# Nanobody recognition of a helical surface on SarZ

SarZ is a helix-turn-helix transcriptional regulator from the Bacillota.

Target sequence, possibly a single domain of the protein: MEKHSIGRYIASIYRYQSILINKQFEQYGIGCGQHTILINIALNPGINQKDLSERVKIDRANTHRAIKKLEALGYIHTDRDEDDKQIIRSCLTEKGEKLMPSIKSGLHDITEIMIKNFEDPEREEITNLLQKIEENVQKYVKSLRDDS

Starting binder, a nanobody of 125 residues: QVQLQESGGGTVQPGGSLKLSCSAAPEIDFSLYTVGWFRQAPGQEREFVAGIRGPLGVTYYADSVKGRFTISRDNAMNAVYLQMNSVKAEDTAVYYCAARRYGPDYNSYKPYDYWGQGTQVTVSS

Backbone model:
Amino acid sequence: MEKHSIGRYIASIYRYQSILINKQFEQYGIGCGQHTILINIALNPGINQKDLSERVKIDRANTHRAIKKLEALGYIHTDRDEDDKQIIRSCLTEKGEKLMPSIKSGLHDITEIMIKNFEDPEREEITNLLQKIEENVQKYVKSLRDDS
Amino acid sequence: QVQLQESGGGTVQPGGSLKLSCSAAPEIDFSLYTVGWFRQAPGQEREFVAGIRGPLGVTYYADSVKGRFTISRDNAMNAVYLQMNSVKAEDTAVYYCAARRYGPDYNSYKPYDYWGQGTQVTVSS
Repeated sequence: MEKHSIGRYIASIYRYQSILINKQFEQYGIGCGQHTILINIALNPGINQKDLSERVKIDRANTHRAIKKLEALGYIHTDRDEDDKQIIRSCLTEKGEKLMPSIKSGLHDITEIMIKNFEDPEREEITNLLQKIEENVQKYVKSLRDDS
Repeated sequence: QVQLQESGGGTVQPGGSLKLSCSAAPEIDFSLYTVGWFRQAPGQEREFVAGIRGPLGVTYYADSVKGRFTISRDNAMNAVYLQMNSVKAEDTAVYYCAARRYGPDYNSYKPYDYWGQGTQVTVSS
């Protein structure tokens, strides 16, 4: 039997993980596109839309739509920057802050599904290898955006 | 009035099997909750046995019952079950079903809002 490429496994895992994320968080009105935005606002209170879009690797239009949806659901609030009114900054509301433990639990449960039968050394090893892959790809993508 | 109702308790021989059931009032949709089984023996603190939580129904077990007990959920019946196999004398206790909104702490009884009345399980020869 032929060995499947790392890329095929990553793509397949991403698709299945997205299904689990959507099902896990639909009770909160959010899906995989919004949960990443919400988490990054939690980690970076007051983040502007440009920086948020760059962090999550989603174009500004889709980032804006996710921000608007999260604001409508009451999980974040936005304010215009006092010095530059074109800059919009996002922070969690109290409702958003109270949701974060459930988001953490939901992501933990999805992780447990994926590595259910792994022993502790396997869990650490796979995490380290995935982190190395991510670092390599991020560096290469950055080099493509820079002028040669 | 009654939010959770346990059933299925009774006397069972060591090494035997017993299945506990927990049903909820319609306003408590178990698929959106953290649902746990807890037990309390005389003179002991209430302890976590098994839990099932969230829309994905991920399960968790106390070390003392892992491999012997199985928690499951039937979303259509809005019920949670505890299948107890290979029971031991130390499994003798009142078993309680409990529920709370989905969240991080599943193995402490303190965050649970809804509790059943309990059902006695007695393991004796």

The site lay on helices, spanning target residues Leu20 to Tyr28 and Pro101 to Ile113. It offered aliphatic side chains (Leu20, Ile110, Ile113) alongside polar and charged ones (Gln24, Ser105, Asp109). Both chains are numbered sequentially, without an antibody numbering scheme. All structures and changes in binding were computed, and none was checked by measurement.

## Step 1: L56H/R101S

Leu56, in the binder's CDR2, lay against target residues Leu20, Lys23, Gln24, Ile110 and Ile113, while Arg101 in CDR3 only grazed the target's Gln27. According to the model, replacing them with histidine and serine likely diminished binding greatly.

The variant could not be placed reliably on the target. A polar imidazole probably suited the largely aliphatic patch poorly, although the two replacements were not separated. The starting design was kept.

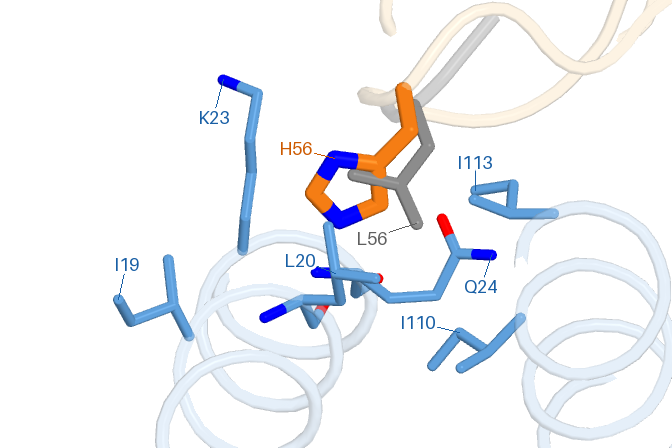
L56H laid onto the earlier pose near target Leu20, Lys23, Gln24, Ile110 and Ile113, with the old side chain gray, the new one orange and target residues blue. Here and below, any dashes link polar atoms that lie close in one sampled model; only those that persist from model to model count as bonds in the text.

## Step 2: L32F/R53L

Leu32 in CDR1 rested on the target's Gln27, and Arg53 in CDR2 formed a salt bridge with the target's Asp109. The L32F/R53L variant was predicted to bind far less tightly than the starting design.

No dependable pose emerged. Leucine cannot pair with a carboxylate, which was a plausible cost, and the bulkier phenylalanine may have added another. Neither replacement was retained.

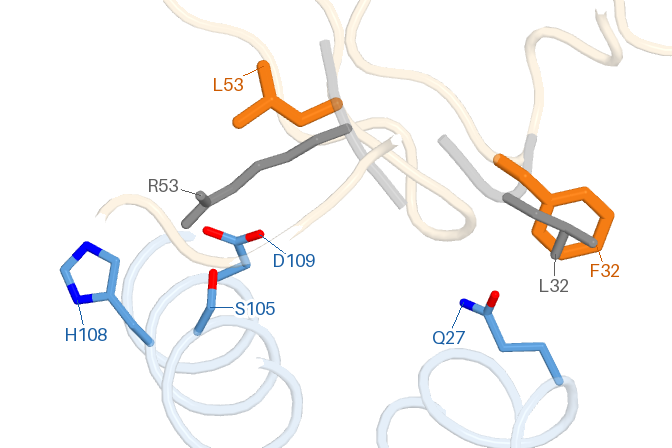
R53L and L32F with target Gln27, Ser105, His108 and Asp109.

## Step 3: L56N/Y102Q

Binder Leu56, on the aliphatic patch, became asparagine. Tyr102 in CDR3, then only brushing target Gln27, Tyr28 and Ser102, became glutamine. The computed change in binding was a large decrease, and the pair was dropped.

The model found no convincing arrangement. Asparagine is close to leucine in size, but burying its amide without hydrogen-bond partners is costly. Loss of the aromatic ring may also have mattered.

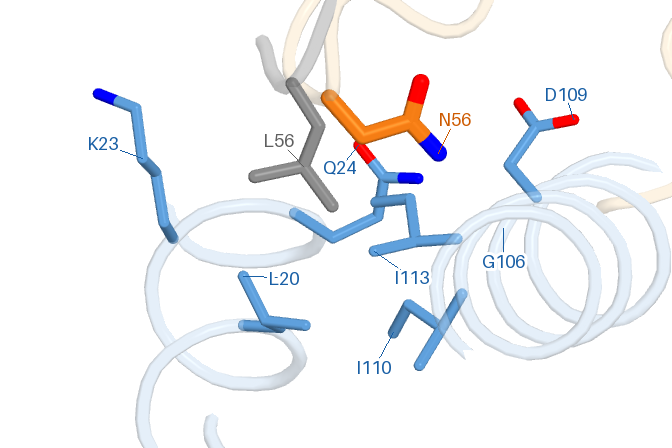
L56N laid onto the earlier pose near target Leu20, Lys23, Gln24, Ile110 and Ile113.

## Step 4: L32N/L56S

The binder's leucines on target Gln27 and on the aliphatic patch became asparagine and serine, respectively. With these in place, the target was predicted to be engaged far worse than by the starting design, which was kept.

The pose was again uncertain. Both replacements gave up nonpolar surface, and serine was probably too short and polar to cover the target's Leu20 and Ile113.

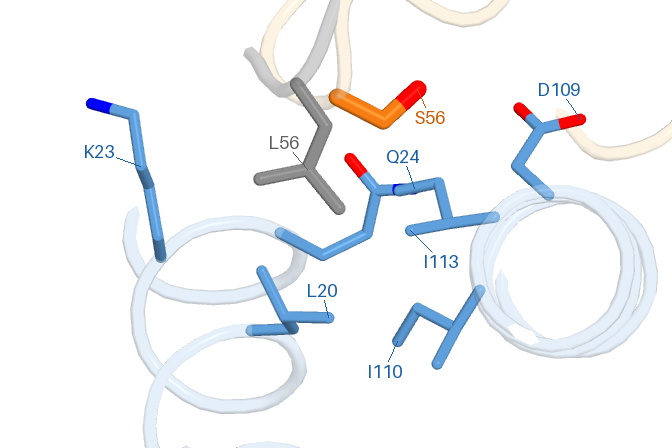
L56S laid onto the earlier pose near target Leu20, Lys23, Gln24, Ile110 and Ile113.

## Step 5: R101D

Binder Arg101, in marginal contact with target Gln27, became aspartate, reversing its charge. The model indicated that this likely enhanced binding, and the variant became the best design so far.

Asp101 made no persistent contact with the target, but its neighbors now did. Binder Tyr102 hydrogen-bonded to target Gln24 and Asp109, lay against Gln24, Ser105 and Gly106, and made backbone-mediated bonds with Ser102, Ser105 and Gly106. Binder Gly103 formed a backbone hydrogen bond to target Ser105. The benefit was therefore probably indirect, arising from a better-seated CDR3.

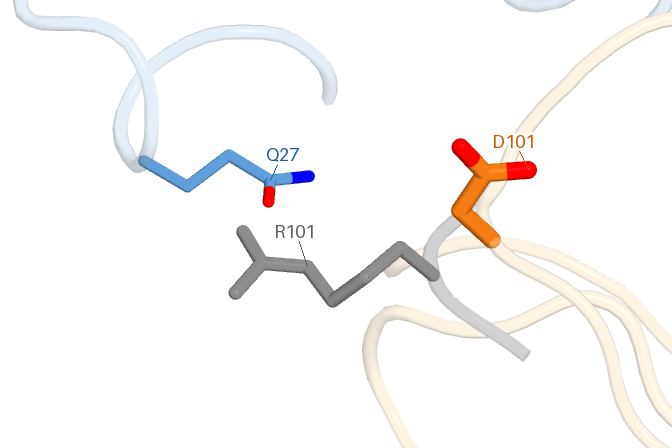
R101D with target Gln27.

## Step 6: Y102V/G103A

Binder Tyr102, now bonded to target Gln24 and Asp109, became valine, and Gly103, bonded to target Ser105, became alanine. The modelled complex was less tight than that of the best design so far.

It had no well-defined pose. Valine lacks the reach and hydroxyl of tyrosine, while alanine restricts backbone angles open to glycine. Either could have unseated the loop, and both were discarded.

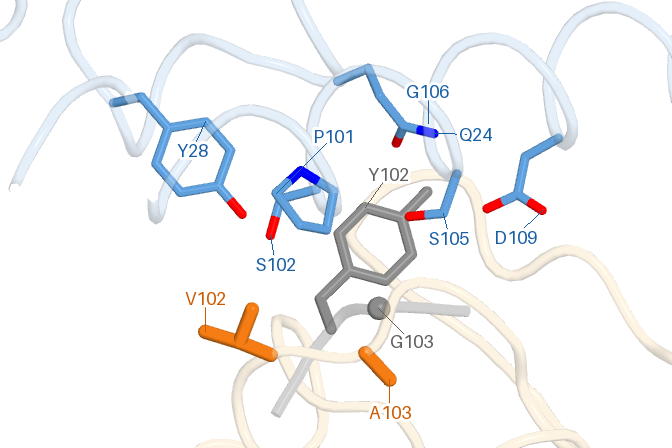
Y102V and G103A with target Gln24, Ser102, Ser105, Gly106 and Asp109.

## Step 7: L56A/Y102F

This pair trimmed binder Leu56 on the aliphatic patch and removed the hydroxyl from Tyr102, the partner of target Gln24 and Asp109. Predicted binding fell sharply, so neither change was kept.

The binder could not be positioned with confidence. Although both new side chains were hydrophobic, alanine probably left the patch underfilled, and phenylalanine could form no side-chain hydrogen bonds. Their separate costs remained unknown.

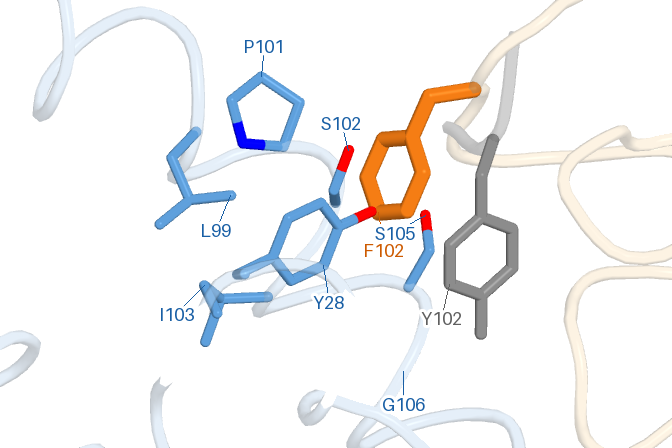
Y102F laid onto the earlier pose near target Tyr28, Ser102, Ser105 and Gly106.

## Step 8: S108D/P111G

Binder Ser108 and Pro111, further along CDR3, had no lasting contact with the target. With aspartate and glycine in their places, the target was predicted to be engaged better than by the best design so far. Both were carried forward with R101D.

The new residues also stayed clear of the target, so contacts did not explain the gain. A change in the loop's preferred shape was one possibility.

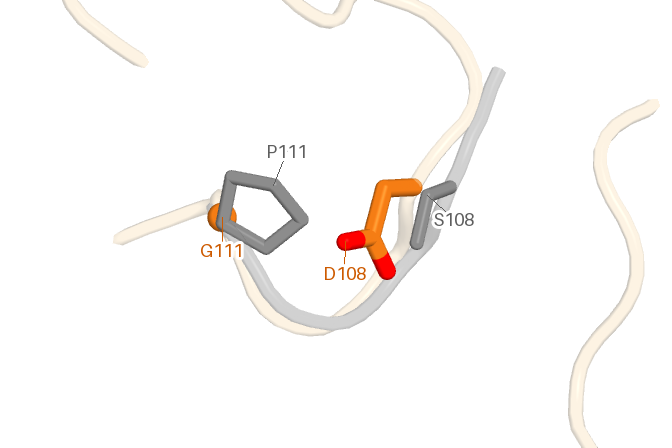
S108D and P111G, with no target residue close enough to be drawn.

## Step 9: S31R/P104I

Ser31 in CDR1 made no stable target contact, whereas Pro104 in CDR3 leaned on the target's Pro101. By the model's account, S31R/P104I likely diminished binding, and it was set aside.

Arg31 found no partner. Binder Ile104 lay against target Lys104 instead of Pro101 and made a backbone hydrogen bond to Ser105. These new contacts may not have compensated for losing proline's rigidity, though a cost from the arginine could not be excluded.

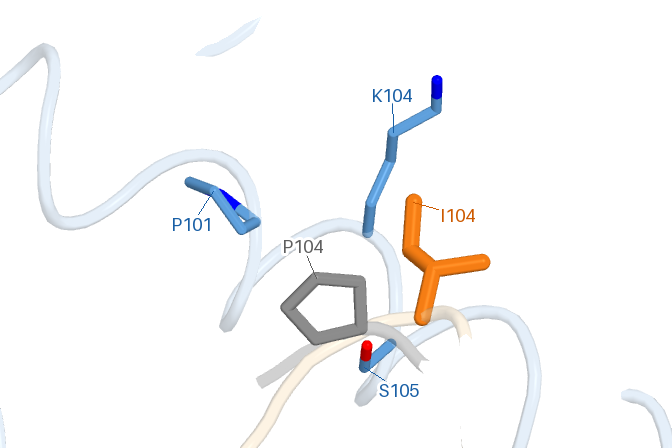
P104I with target Pro101, Lys104 and Ser105.

## Step 10: Y102P/D113E

Binder Tyr102, with its network around target Gln24, Ser105 and Asp109, became proline. Asp113, a CDR3 residue outside the interface, became glutamate. The variant was expected to bind far less tightly than the best design so far and was not adopted.

Pro102 retained only a backbone hydrogen bond to target Ser102, and Glu113 remained out of contact. Loss of the tyrosine's interactions was the likelier cause.

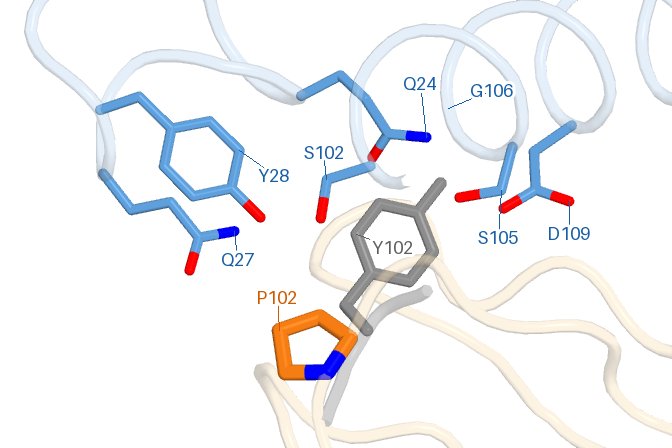
Y102P with target Gln24, Ser102, Ser105, Gly106 and Asp109.

## Step 11: R53V/Y60Q

Binder Arg53 was paired with target Asp109. Tyr60, also assigned to CDR2, hydrogen-bonded to target His108 and Asp109 and lay against them and Glu112. For valine and glutamine at these positions, the calculation gave a large decrease in binding.

No trustworthy pose was obtained. Removing the positive charge and the aromatic ring together probably undermined recognition around Asp109. The best design so far was unchanged.

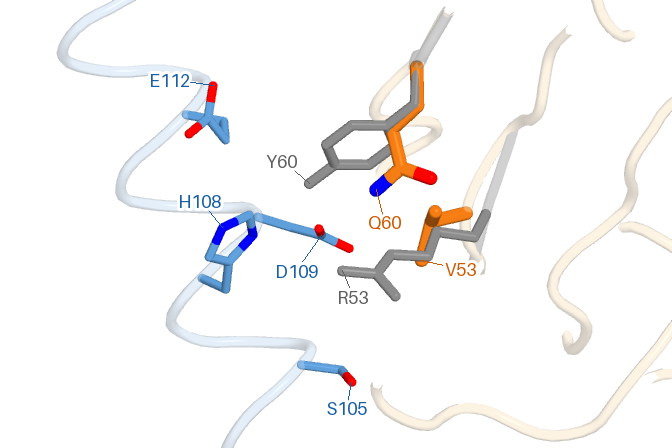
Y60Q and R53V laid onto the earlier pose near target Ser105, His108, Asp109 and Glu112.

## Step 12: R53L/G54P

Binder Arg53, the salt-bridge partner of target Asp109, became leucine, and the adjacent Gly54, which skimmed target Gln24, became proline. With this pair, predicted engagement was worse than for the best design so far, and it was discarded.

Leu53 scarcely reached Asp109, while Pro54 still skimmed Gln24. Binder Tyr60 lost its packing on Asp109. Binder Tyr102 gained packing on target Ser102 and Asp109 but lost its packing on Gln24 and its backbone bond to Ser102. The missing salt bridge, a stiffer backbone or both may have shifted the interface.

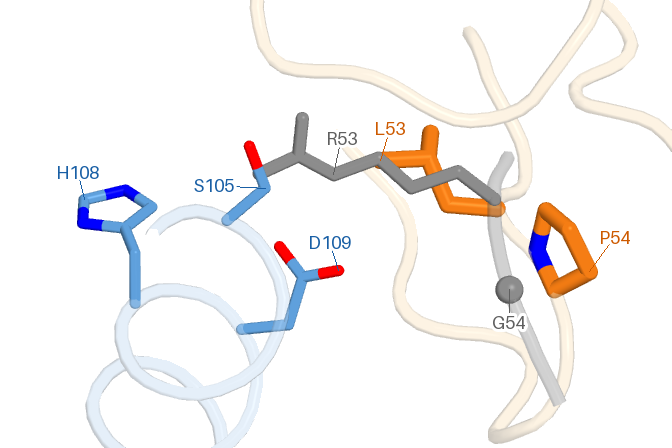
R53L and G54P with target Ser105, His108 and Asp109.

## Step 13: Y33K/R100G

Neither Tyr33 in CDR1 nor Arg100 in CDR3 touched the target consistently. The model suggested that replacing them with lysine and glycine likely enhanced binding, and both joined the best design so far.

Neither new residue contacted the target, and binder Tyr102 even lost its backbone-mediated bonds with target Ser102 and Gly106. The contacts thus offered no clear explanation, although removing bulky side chains may have let the loops settle differently.

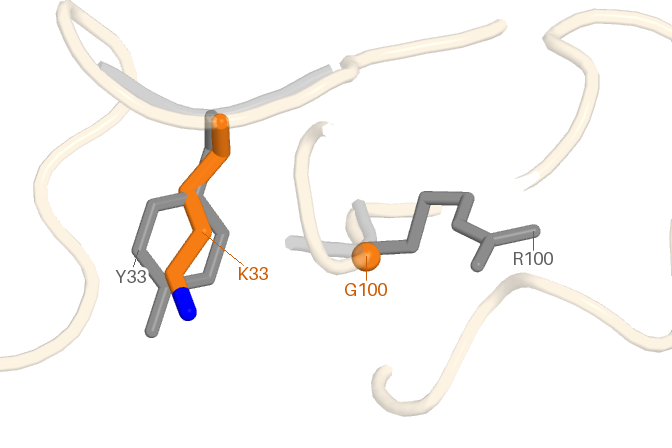
Y33K and R100G, with no target residue close enough to be drawn.

## Step 14: Y102P

Binder Tyr102 still hydrogen-bonded to target Gln24 and Asp109 and lay against them, Ser105 and Gly106. This time it alone became proline. The modelled complex was far less tight than that of the best design so far, and the tyrosine was kept.

Pro102 held no stable target contact. This single replacement tied the loss to position 102, probably through both the missing phenol group and proline's constraint on the backbone.

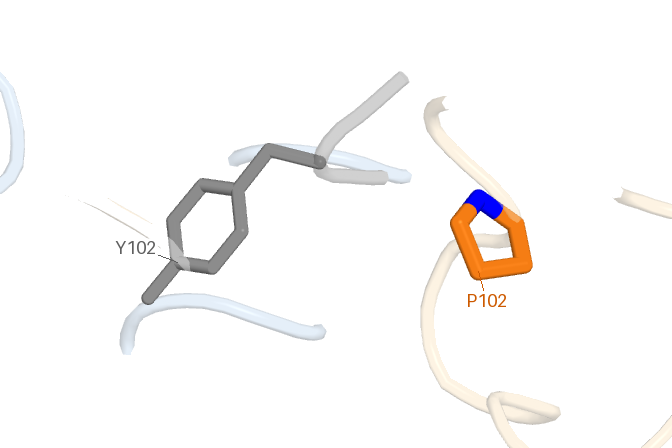
Y102P with the old binder laid onto the new pose and no target residue close enough to be drawn.

## Step 15: R53Y/P55V

Binder Arg53 now hydrogen-bonded to target Ser105 besides pairing with Asp109, and Pro55 in CDR2 rested on target Gln24. With tyrosine and valine substituted, computed binding dropped steeply, and the pair was rejected.

The pose was unresolved. Tyrosine can donate a hydrogen bond but supplies no positive charge, and valine may have loosened the CDR2 turn.

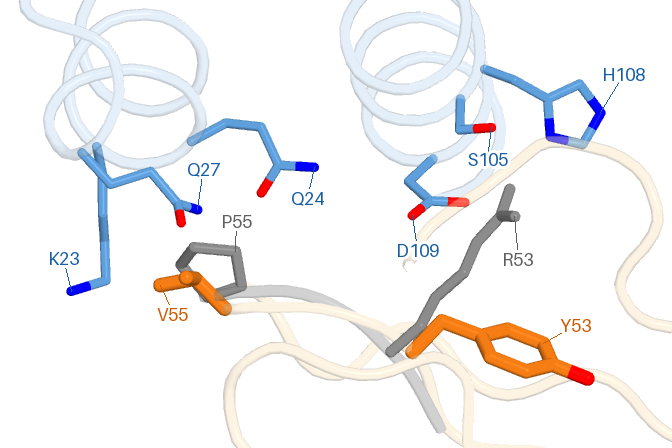
R53Y and P55V with target Lys23, Gln24, Gln27, Ser105, His108 and Asp109.

## Step 16: P55V/Y102P

Binder Pro55 and Tyr102 both contacted target Gln24, with the tyrosine also reaching Ser105, Gly106 and Asp109. With valine and proline in their places, the target was predicted to be engaged far worse than by the best design so far.

No reliable pose was found, and neither replacement was kept. Since Y102P alone had been very costly, this step revealed little about Pro55.

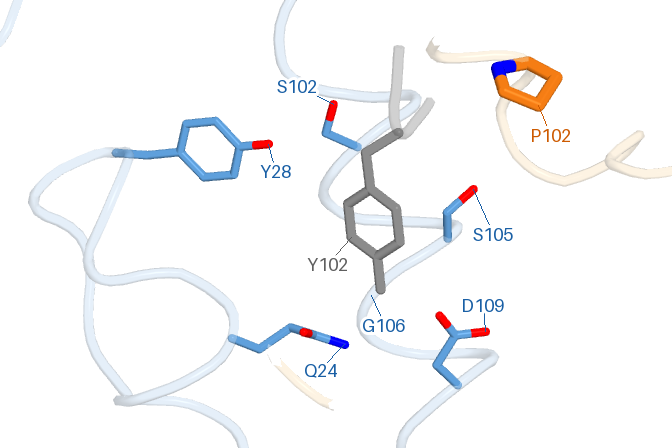
Y102P laid onto the earlier pose near target Gln24, Ser102, Ser105, Gly106 and Asp109.

## The resulting design

The best design overall came from step 13 and carried Y33K/R100G/R101D/S108D/P111G. It was predicted to bind far better than the start, with moderate confidence in the modelled interface.

Final sequence: QVQLQESGGGTVQPGGSLKLSCSAAPEIDFSLKTVGWFRQAPGQEREFVAGIRGPLGVTYYADSVKGRFTISRDNAMNAVYLQMNSVKAEDTAVYYCAAGDYGPDYNDYKGYDYWGQGTQVTVSS

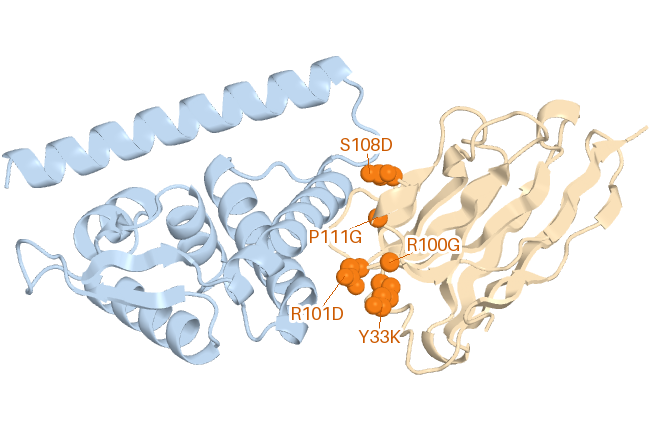
The whole final complex, with the target pale blue, the binder pale orange and side chains that differ from the start shown as orange spheres.

## What the target wants from a binder

The predictions favored a binder that surrounded target Asp109 with complementary groups: a long, positive side chain at binder position 53, also reaching target Ser105, and tyrosines at 60 and 102. Binder Tyr102 linked Asp109 to Gln24 on the other helical stretch, and the adjacent Gly103 offered its backbone to Ser105.

Beside this polar network, the models favored a leucine-sized hydrophobe at binder position 56, covering target Leu20, Lys23, Gln24 and Ile113. Binder Pro55 on Gln24 and Val58 on Asp109 and Ile113 completed the contact.

The predictions argued against proline at 102, small or polar residues at 56, and uncharged residues at 53, although only the first was tested alone. Every predicted gain came from positions with little or no target contact, mostly in CDR3. The favored approach was thus to preserve the contacting side chains and vary the loop residues that support them.